User: What surface does this nanobody cover on its target, a PadR family transcriptional regulator from Pseudomonadota?

Target, possibly a single domain: MDYSVDADMSPPLIECLGGVETVGDALSLIAACGEHDTDRVLLQASALPPSFFELSTGFAGEFIQKLVNYRLRVAGVFPPDRAYPERFREYLLEARRGPQFRAFVQRPDALVWLGSV

Starting nanobody: QVQLVESGGGSVQPGESLRLSCQASGRDSDLNAMAWYRQAPGKQRELVARILRDGTAKYGDSAWGRFTISRDNTRNTVYLQMTSLNVEDTAVYYCNGDRFTGSFFFGLEEYWGRGTQVTVSS

Predicted starting complex, target first:
């Protein structure tokens, strides 16, 4: 599990950079949040396995649900110039809102949301 | 539960036009995507056209250049304008739709209409 900590943010930010292979790897992010006294997580698209982007596998739903069950606020950053499965691109049109998980196309917008109260 | 009801099918001569309609009704009938599929006797069901809530459309090979899909989101209705019809367009045309579900929209529910017959014969 590859993540970085931005301790200058309030609350601190855990940014997942890589090493997600299974749904259970969500526990590593949960542990990192506990260690750094934060509930704010950013997921880079490059850190997520192909099964995350194939919605029919159920991976994305289970992975995000596990993080949210531990009361985390989670942003995903999915740049528009990267190739995604067609159904995932459709999902991104719908998934721009929510109190606990949101999809973004640009990292600065995700940081604004993760930093808000 | 969403119900899809097609209308506008019928018999026409080659070269003529038809407009199919499909209305979604019921709880949560504001669908993400709506589509038309068709199935001719002895053939597999194939995509004719698909349209997203924002109007972005995709066409199957058989429909390209001759058919136009559109939707009216205020009426939860999708249309298929078919022009230059030929005998090979004879099929049952099915309305299809889907929605993303759940708190994080990762779930998917899909719905089908009963179909409407289009017959092109001289």
């Amino acid at each position: 599990m590859d993540y970085s900590v931005d301790a200058d943010m309030s609350p601190p930010l855990i940014e997942c950079l890589g090493g997600v292979e299974t749904v259970g790897d969500a526990l590593s992010l949960i542990a990192a949040c506990g260690e750094h006294d934060t509930d704010r997580v950013l997921l880079q698209a490059s850190a997520l396995p192909p099964s995350f982007f194939e919605l029919s596998t159920g991976f994305a739903g289970e992975f995000i649900q596990k993080l949210v069950n531990y009361r985390l606020r989670v942003a995903g950053v999915f740049p528009p110039d990267r190739a995604y499965p067609e159904r995932f691109r459709e999902y991104l049109l719908e998934a721009r809102r929510g109190p606990q998980f949101r999809a973004f196309v640009q990292r600065p917008d995700a940081l604004v949301w993760l930093g808000s109260v | 539960q969403v119900q899809l009801v097609e209308s506008g099918g019928g018999s026409v001569q080659p070269g003529e036009s038809l407009r199919l309609s499909c209305q979604a009704s019921g709880r949560d009938s504001d669908l993400n995507a709506m589509a038309w599929y068709r199935q001719a006797p002895g053939k597999q069901r194939e995509l004719v056209a698909r349209i997203l809530r924002d109007g972005t459309a995709k066409y199957g090979d058989s429909a390209w250049g001759r058919f136009t899909i559109s939707r009216d989101n205020t009426r939860n209705t999708v249309y298929l304008q078919m022009t230059s019809l030929n005998v090979e367009d004879t099929a049952v045309y099915y309305c299809n739709g889907d929605r993303f579900t759940g708190s994080f929209f990762f779930g998917l529910e899909e719905y089908w209409g009963r179909g409407t017959q289009v017959t092109v014969s001289s």

Reply: It covers a mostly helical surface, where a nonpolar patch around target Leu55, Ile64 and Tyr91 adjoins the charged Glu86, Arg87, Glu90 and Glu94. The binder's CDR3 spans both regions, while CDR2 faces the charges. Numbering is sequential along each chain, without an antibody scheme. All structures and outcomes here are computed, and none has been checked by experiment.

User: What do the binder replacements p.Lys58His and p.Phe100Val do?

Reply: Predicted binding is much weaker than for the starting design, which remains the reference, meaning the best so far. Originally, binder Lys58 forms a salt bridge with target Glu86, and binder Phe100 lies against target Glu90, Tyr91 and Glu94. The variant cannot be placed reliably, so its contacts are unknown, and either replacement could be responsible.

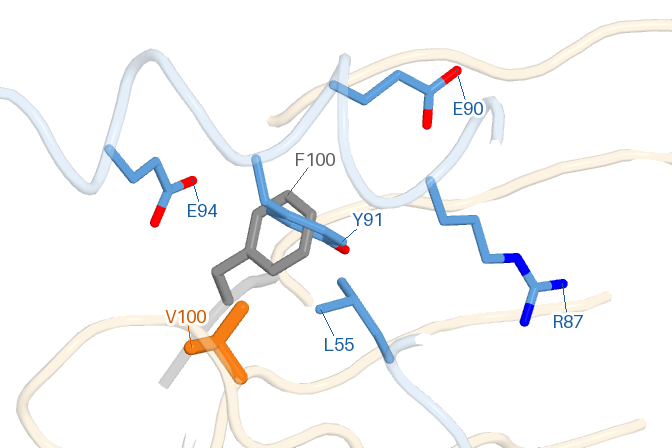
Close-up of p.Phe100Val, with the old side chain gray, the new one orange, and target residues including Glu90, Tyr91 and Glu94 blue. Here and below, any dashes link polar atoms that lie close in one sampled model; the text goes by what most predictions agree on, which may be fewer bonds.

User: What about p.Asp30Asn with p.Ser103Pro?

Reply: This pair is expected to enhance affinity greatly and becomes the reference. In CDR3, Ser103 has no lasting contact, whereas proline rests on target Gly61. Binder Phe100 gains target Leu55, while binder Phe106 trades target Leu55 and Ile64 for Phe52. CDR1 position 30 makes no consistent contact either way. Proline may stiffen the loop in a useful shape, though this trial does not isolate it.

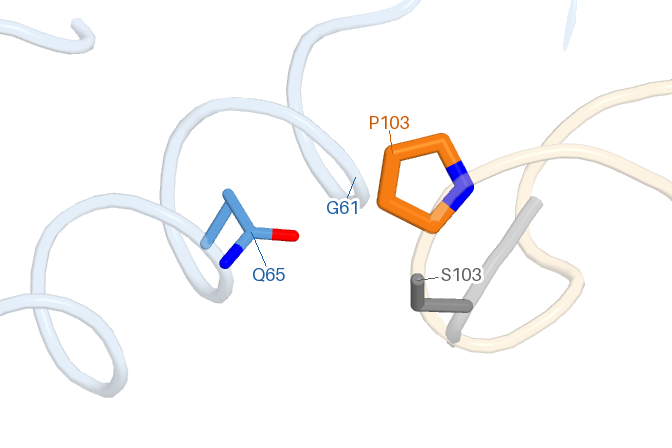
The p.Ser103Pro replacement beside target Gly61 and Gln65, with the old binder overlaid on the new pose.

User: How do p.Asn32Tyr and p.Phe104Gly fare?

Reply: The variant scores far below the reference. CDR1 Asn32 only grazes target Glu94, while tyrosine packs against Glu90 and Glu94 and hydrogen bonds to the Glu90 backbone. Glycine at binder position 104 keeps the backbone hydrogen bond to target Tyr91 but loses the ring's contacts with target Ile64, Gln65, Val68 and Phe101. That loss plausibly outweighs anything tyrosine adds.

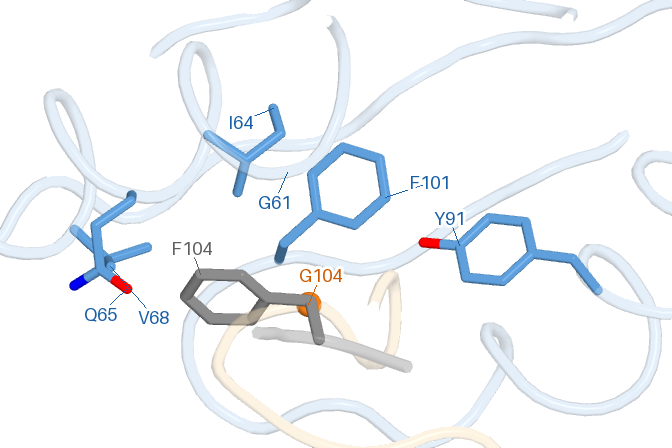
The p.Phe104Gly site with target Ile64, Gln65, Val68 and Phe101.

User: And p.Thr56Ser with p.Phe106Leu?

Reply: Predicted binding is stronger, so both replacements carry forward. In CDR3, Leu106 retains target Ala60, Gly61, Tyr91 and Phe101, exchanging the ring's contacts with Phe52 and Phe88 for Leu55 and Ile64. Binder Arg50 also settles against target Arg87. Leucine may fit this nonpolar pocket better, although CDR2 position 56, without a stable contact before or after, could contribute indirectly.

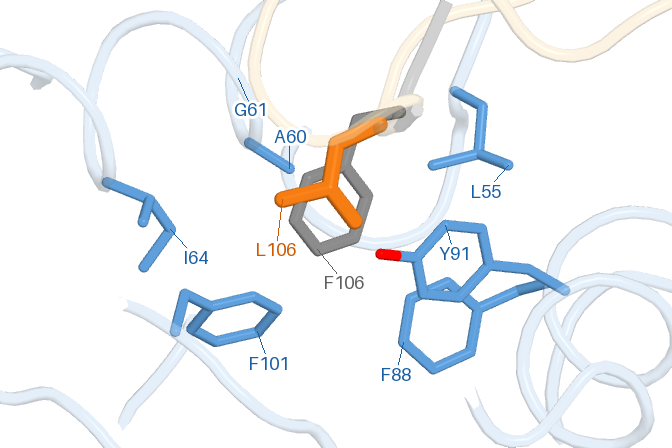
The p.Phe106Leu replacement among target Leu55, Ile64, Phe88, Tyr91 and Phe101.

User: What happens with p.Leu106Arg?

Reply: It is predicted to destabilize the complex severely and is dropped. No dependable pose emerges, but leucine's surroundings suggest a reason: a pocket lined by target Leu55, Ile64 and Phe101 offers little to compensate for burying a long, charged side chain.

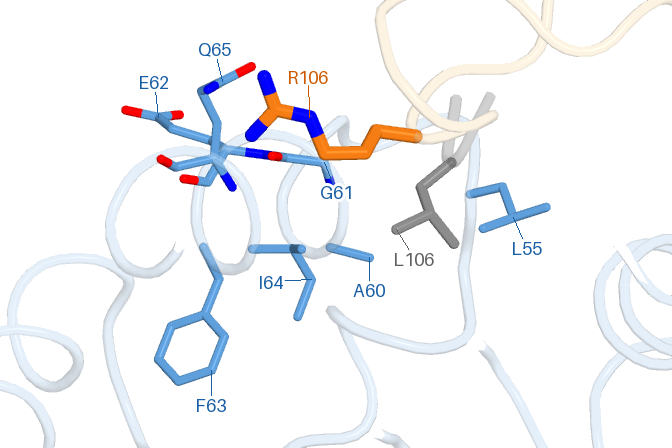
The p.Leu106Arg variant overlaid on the reference pose, near target Leu55, Ala60, Gly61 and Ile64.

User: How about p.Phe105Lys with p.Leu106Ile?

Reply: Together they are expected to reduce affinity sharply. Binder Phe105 leans on target Arg96, whereas lysine merely brushes target Tyr91. Binder Ile106 keeps target Ala60, Tyr91 and Phe101 but loses Leu55, Gly61 and Ile64, and binder Pro103 leaves Gly61 too. Isoleucine's branching near the backbone may fit poorly, and lysine's charge may be unwelcome near Arg96.

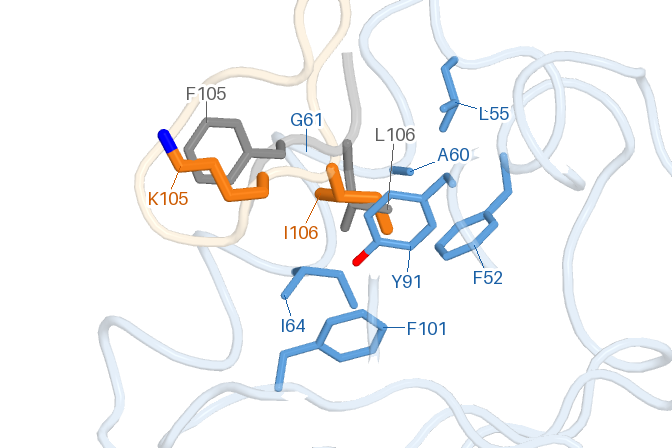
The p.Leu106Ile and p.Phe105Lys replacements with target Leu55, Ala60, Ile64 and Tyr91.

User: What does p.Phe105Gly do alone?

Reply: Predicted binding is about the same, and the reference stays. Glycine only skims target Tyr91 and Arg96, while binder Leu108 gains target Ser56. The ring's packing against Arg96 therefore appears dispensable.

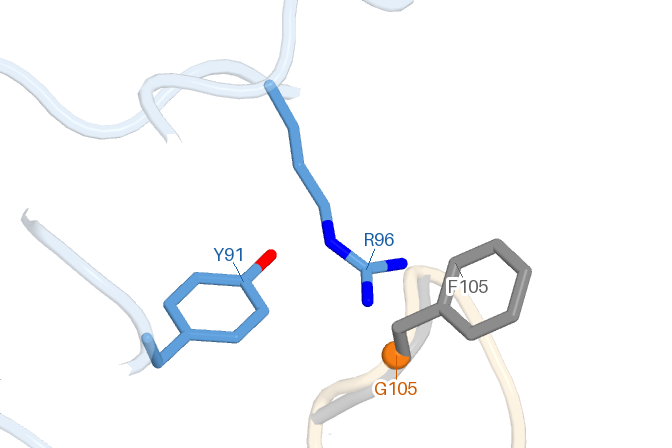
The p.Phe105Gly site beside target Tyr91 and Arg96.

User: And p.Phe100Met?

Reply: It scores level with the reference and is not adopted. Methionine keeps target Glu90 and Tyr91 but gives up Leu55 and Glu94. Binder Leu106 also loses target Leu55, while binder Leu108 gains target Ser56. A long, flexible nonpolar side chain seems able to stand in for the ring.

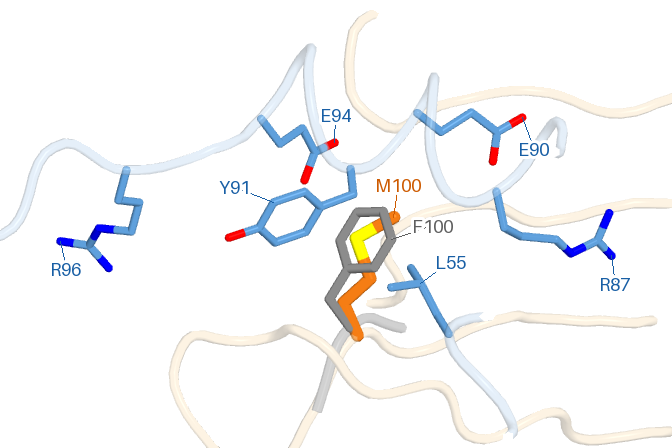
The p.Phe100Met replacement with target Leu55, Glu90, Tyr91 and Glu94.

User: What if p.Phe105Gly comes with p.Leu108Ile?

Reply: Expected affinity is essentially unchanged, so neither is kept. Glycine again gives up close packing on target Arg96. Binder Ile108 preserves leucine's contacts with target Leu55 and Arg87 and adds Ser56, suggesting that this CDR3 position accepts either shape.

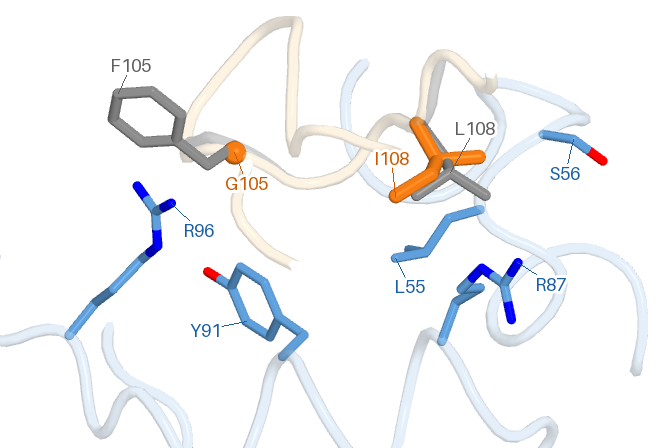
The p.Leu108Ile and p.Phe105Gly replacements with target Leu55, Ser56, Arg87 and Arg96.

User: How does the trial of p.Asp98Gln and p.Gly107Val turn out?

Reply: The pair is predicted to diminish binding greatly. Binder Asp98 forms a salt bridge with target Arg87, which glutamine replaces with a hydrogen bond and packing. Binder Val107, like glycine, hardly reaches target Leu55, and it also grazes Gly58. Target Leu55 gains a backbone hydrogen bond with binder Leu108 but loses binder Leu106. The missing charge pair, a loop strained by valine, or both could explain the result.

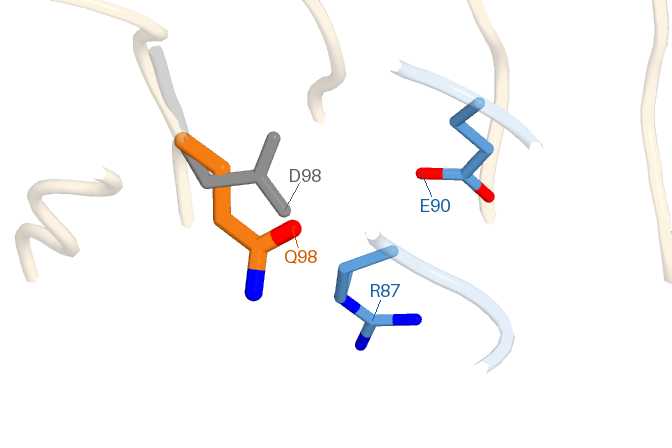
The p.Asp98Gln replacement beside target Arg87 and Glu90.

User: What about p.Ala57Thr with p.Phe105Gly?

Reply: Predicted binding holds steady, leaving the reference in place. CDR2 position 57 has no persistent target contact as alanine or threonine, and trading binder Phe105's packing on target Arg96 for glancing contacts again seems to cost little.

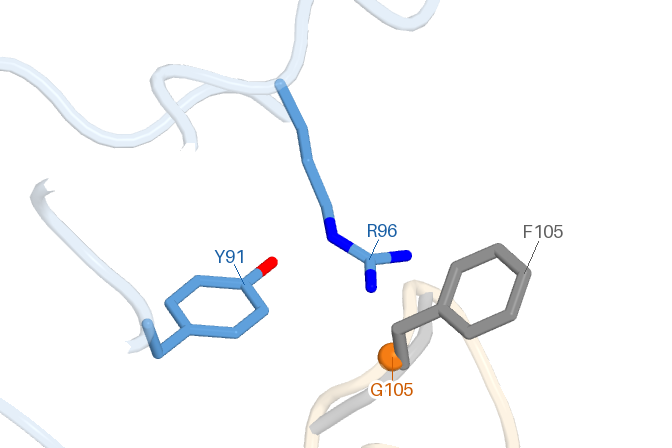
Target Tyr91 and Arg96 around the p.Phe105Gly site.

User: And p.Phe100Val combined with p.Gly107Val?

Reply: This variant scores far below the reference. Binder Val100 keeps target Tyr91 and Glu94 but loses Leu55 and Glu90, and binder Val107 lacks even glycine's light touch on Leu55. Target Tyr91 gains contacts with binder Asn32 and Asp98 but loses its hydrogen bond to the Phe104 backbone, while binder Pro103 leaves target Gly61. The loop appears to shift. Each valine has also appeared in another much poorer pair, but neither is tested alone.

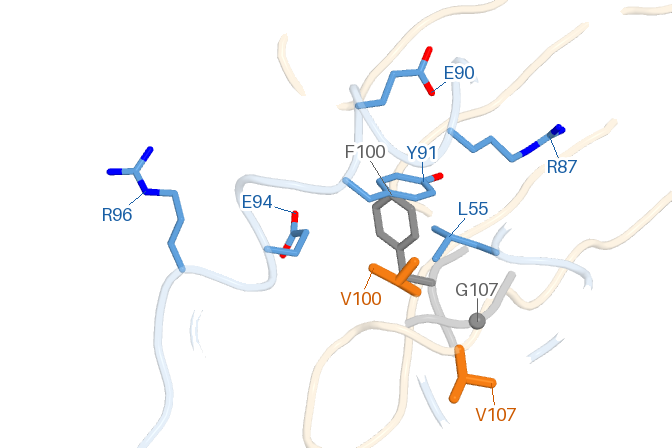
The p.Phe100Val and p.Gly107Val replacements with target Leu55, Glu90, Tyr91 and Glu94.

User: What comes of p.Arg50Trp and p.Glu110Gln?

Reply: They are predicted to destabilize the complex markedly. In the reference, CDR2 Arg50 forms a salt bridge with target Glu90 and lies along target Arg87, which binder Glu110 just brushes. The variant has no trustworthy pose. Swapping a charge partner for a bulky ring is a plausible cause, though the glutamine may contribute.

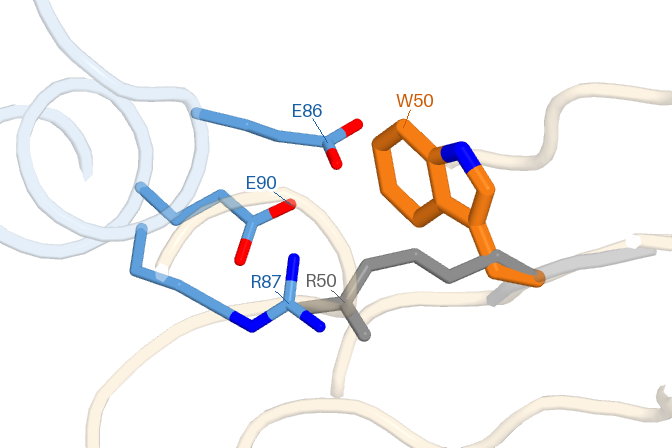
The p.Arg50Trp replacement overlaid on the reference pose, with target Glu86, Arg87 and Glu90.

User: What does p.Ala33Gly do?

Reply: It is predicted to boost binding and becomes the reference. CDR1 Ala33 only grazes target Glu90, and glycine makes no regular contact. Binder Leu108 gains target Ser56 and binder Leu106 loses target Leu55, but the same shifts accompany the neutral p.Phe100Met. The contacts do not explain this gain.

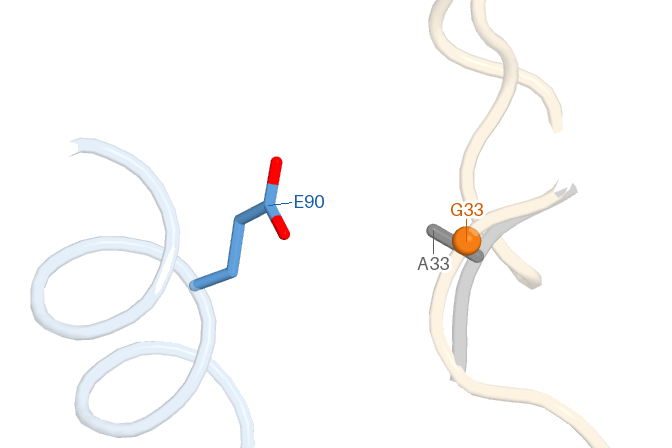
The p.Ala33Gly site beside target Glu90.

User: How does p.Arg50Ser compare?

Reply: Predicted binding is far weaker, so arginine stays. Serine loses both the salt bridge to target Glu90 and the packing against target Arg87. Glu90 also loses its hydrogen bond with binder Asn32 and its contact with binder Leu52. Arginine's reach and charge appear to organize this region, despite the like charge of Arg87 nearby.

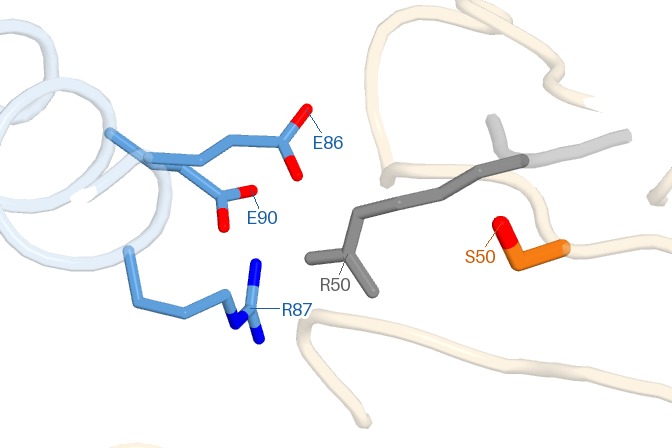
The p.Arg50Ser replacement with target Glu86, Arg87 and Glu90.

User: What about p.Leu106Asn with p.Leu108Gly?

Reply: These are expected to reduce affinity drastically. Binder Leu106 normally sits among target Ala60, Gly61, Ile64, Tyr91 and Phe101, while binder Leu108 covers target Leu55, Ser56 and Arg87. The variant's placement is too uncertain to assign contacts, but making one leucine polar and stripping the other probably removes too much nonpolar packing.

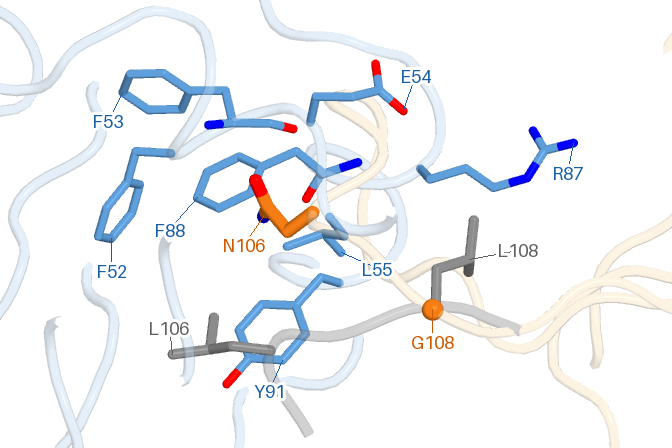
The p.Leu106Asn and p.Leu108Gly variant overlaid on the reference pose, near target Leu55, Arg87, Phe88 and Tyr91.

User: And p.Phe104Pro with p.Leu106Phe?

Reply: The pair scores far below the reference. Binder Pro104 keeps target Ile64 and the backbone hydrogen bond to Tyr91, but loses Gln65, Val68 and Phe101. Binder Phe106 gains target Leu55 and loses Phe101, and binder Pro103 slips off target Gly61. Since earlier references accommodate Phe106, proline is the likelier main cause, though it is not isolated.

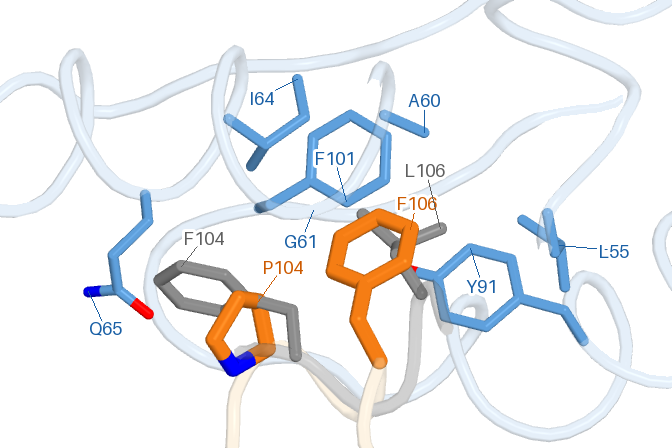
The p.Leu106Phe and p.Phe104Pro replacements with target Leu55, Ile64, Gln65, Tyr91 and Phe101.

User: Which design is best overall?

Reply: The one carrying p.Asp30Asn, p.Ala33Gly, p.Thr56Ser, p.Ser103Pro and p.Phe106Leu. Its predicted binding is much stronger than the starting design's, with a confidently modelled interface.

Its sequence: QVQLVESGGGSVQPGESLRLSCQASGRDSNLNGMAWYRQAPGKQRELVARILRDGSAKYGDSAWGRFTISRDNTRNTVYLQMTSLNVEDTAVYYCNGDRFTGPFFLGLEEYWGRGTQVTVSS

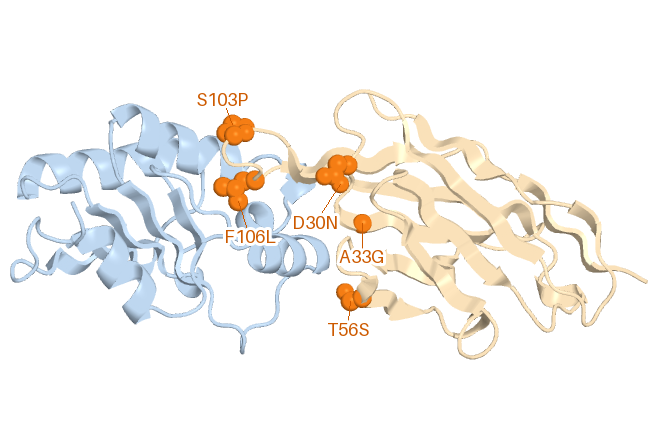
The whole final complex, with the target pale blue, the binder pale orange, and side chains that differ from the start as orange spheres.

User: What does this target want from a binder?

Reply: The predictions favor a nonpolar CDR3 over the patch around target Ile64, Tyr91 and Phe101. On the binder, that means an aromatic ring at 104, leucine at 106, phenylalanine or methionine at 100, and leucine or isoleucine at 108. Glycine at 33 and probably proline at 103 help, while position 105 can do without its ring.

They also favor complementary charges, most clearly binder Arg50 against target Glu90. Binder Asp98, Lys58 and Arg53 pair with target Arg87, Glu86 and Glu94 respectively, though the first two are changed only in pairs and Arg53 is untested.

The predictions argue against arginine at binder position 106 and serine at 50. With less certainty, because the evidence comes from paired replacements, they also disfavor asparagine or isoleucine at 106, removing the ring at 104, valine at 100 or 107, lysine at 105, and neutralizing the salt bridges.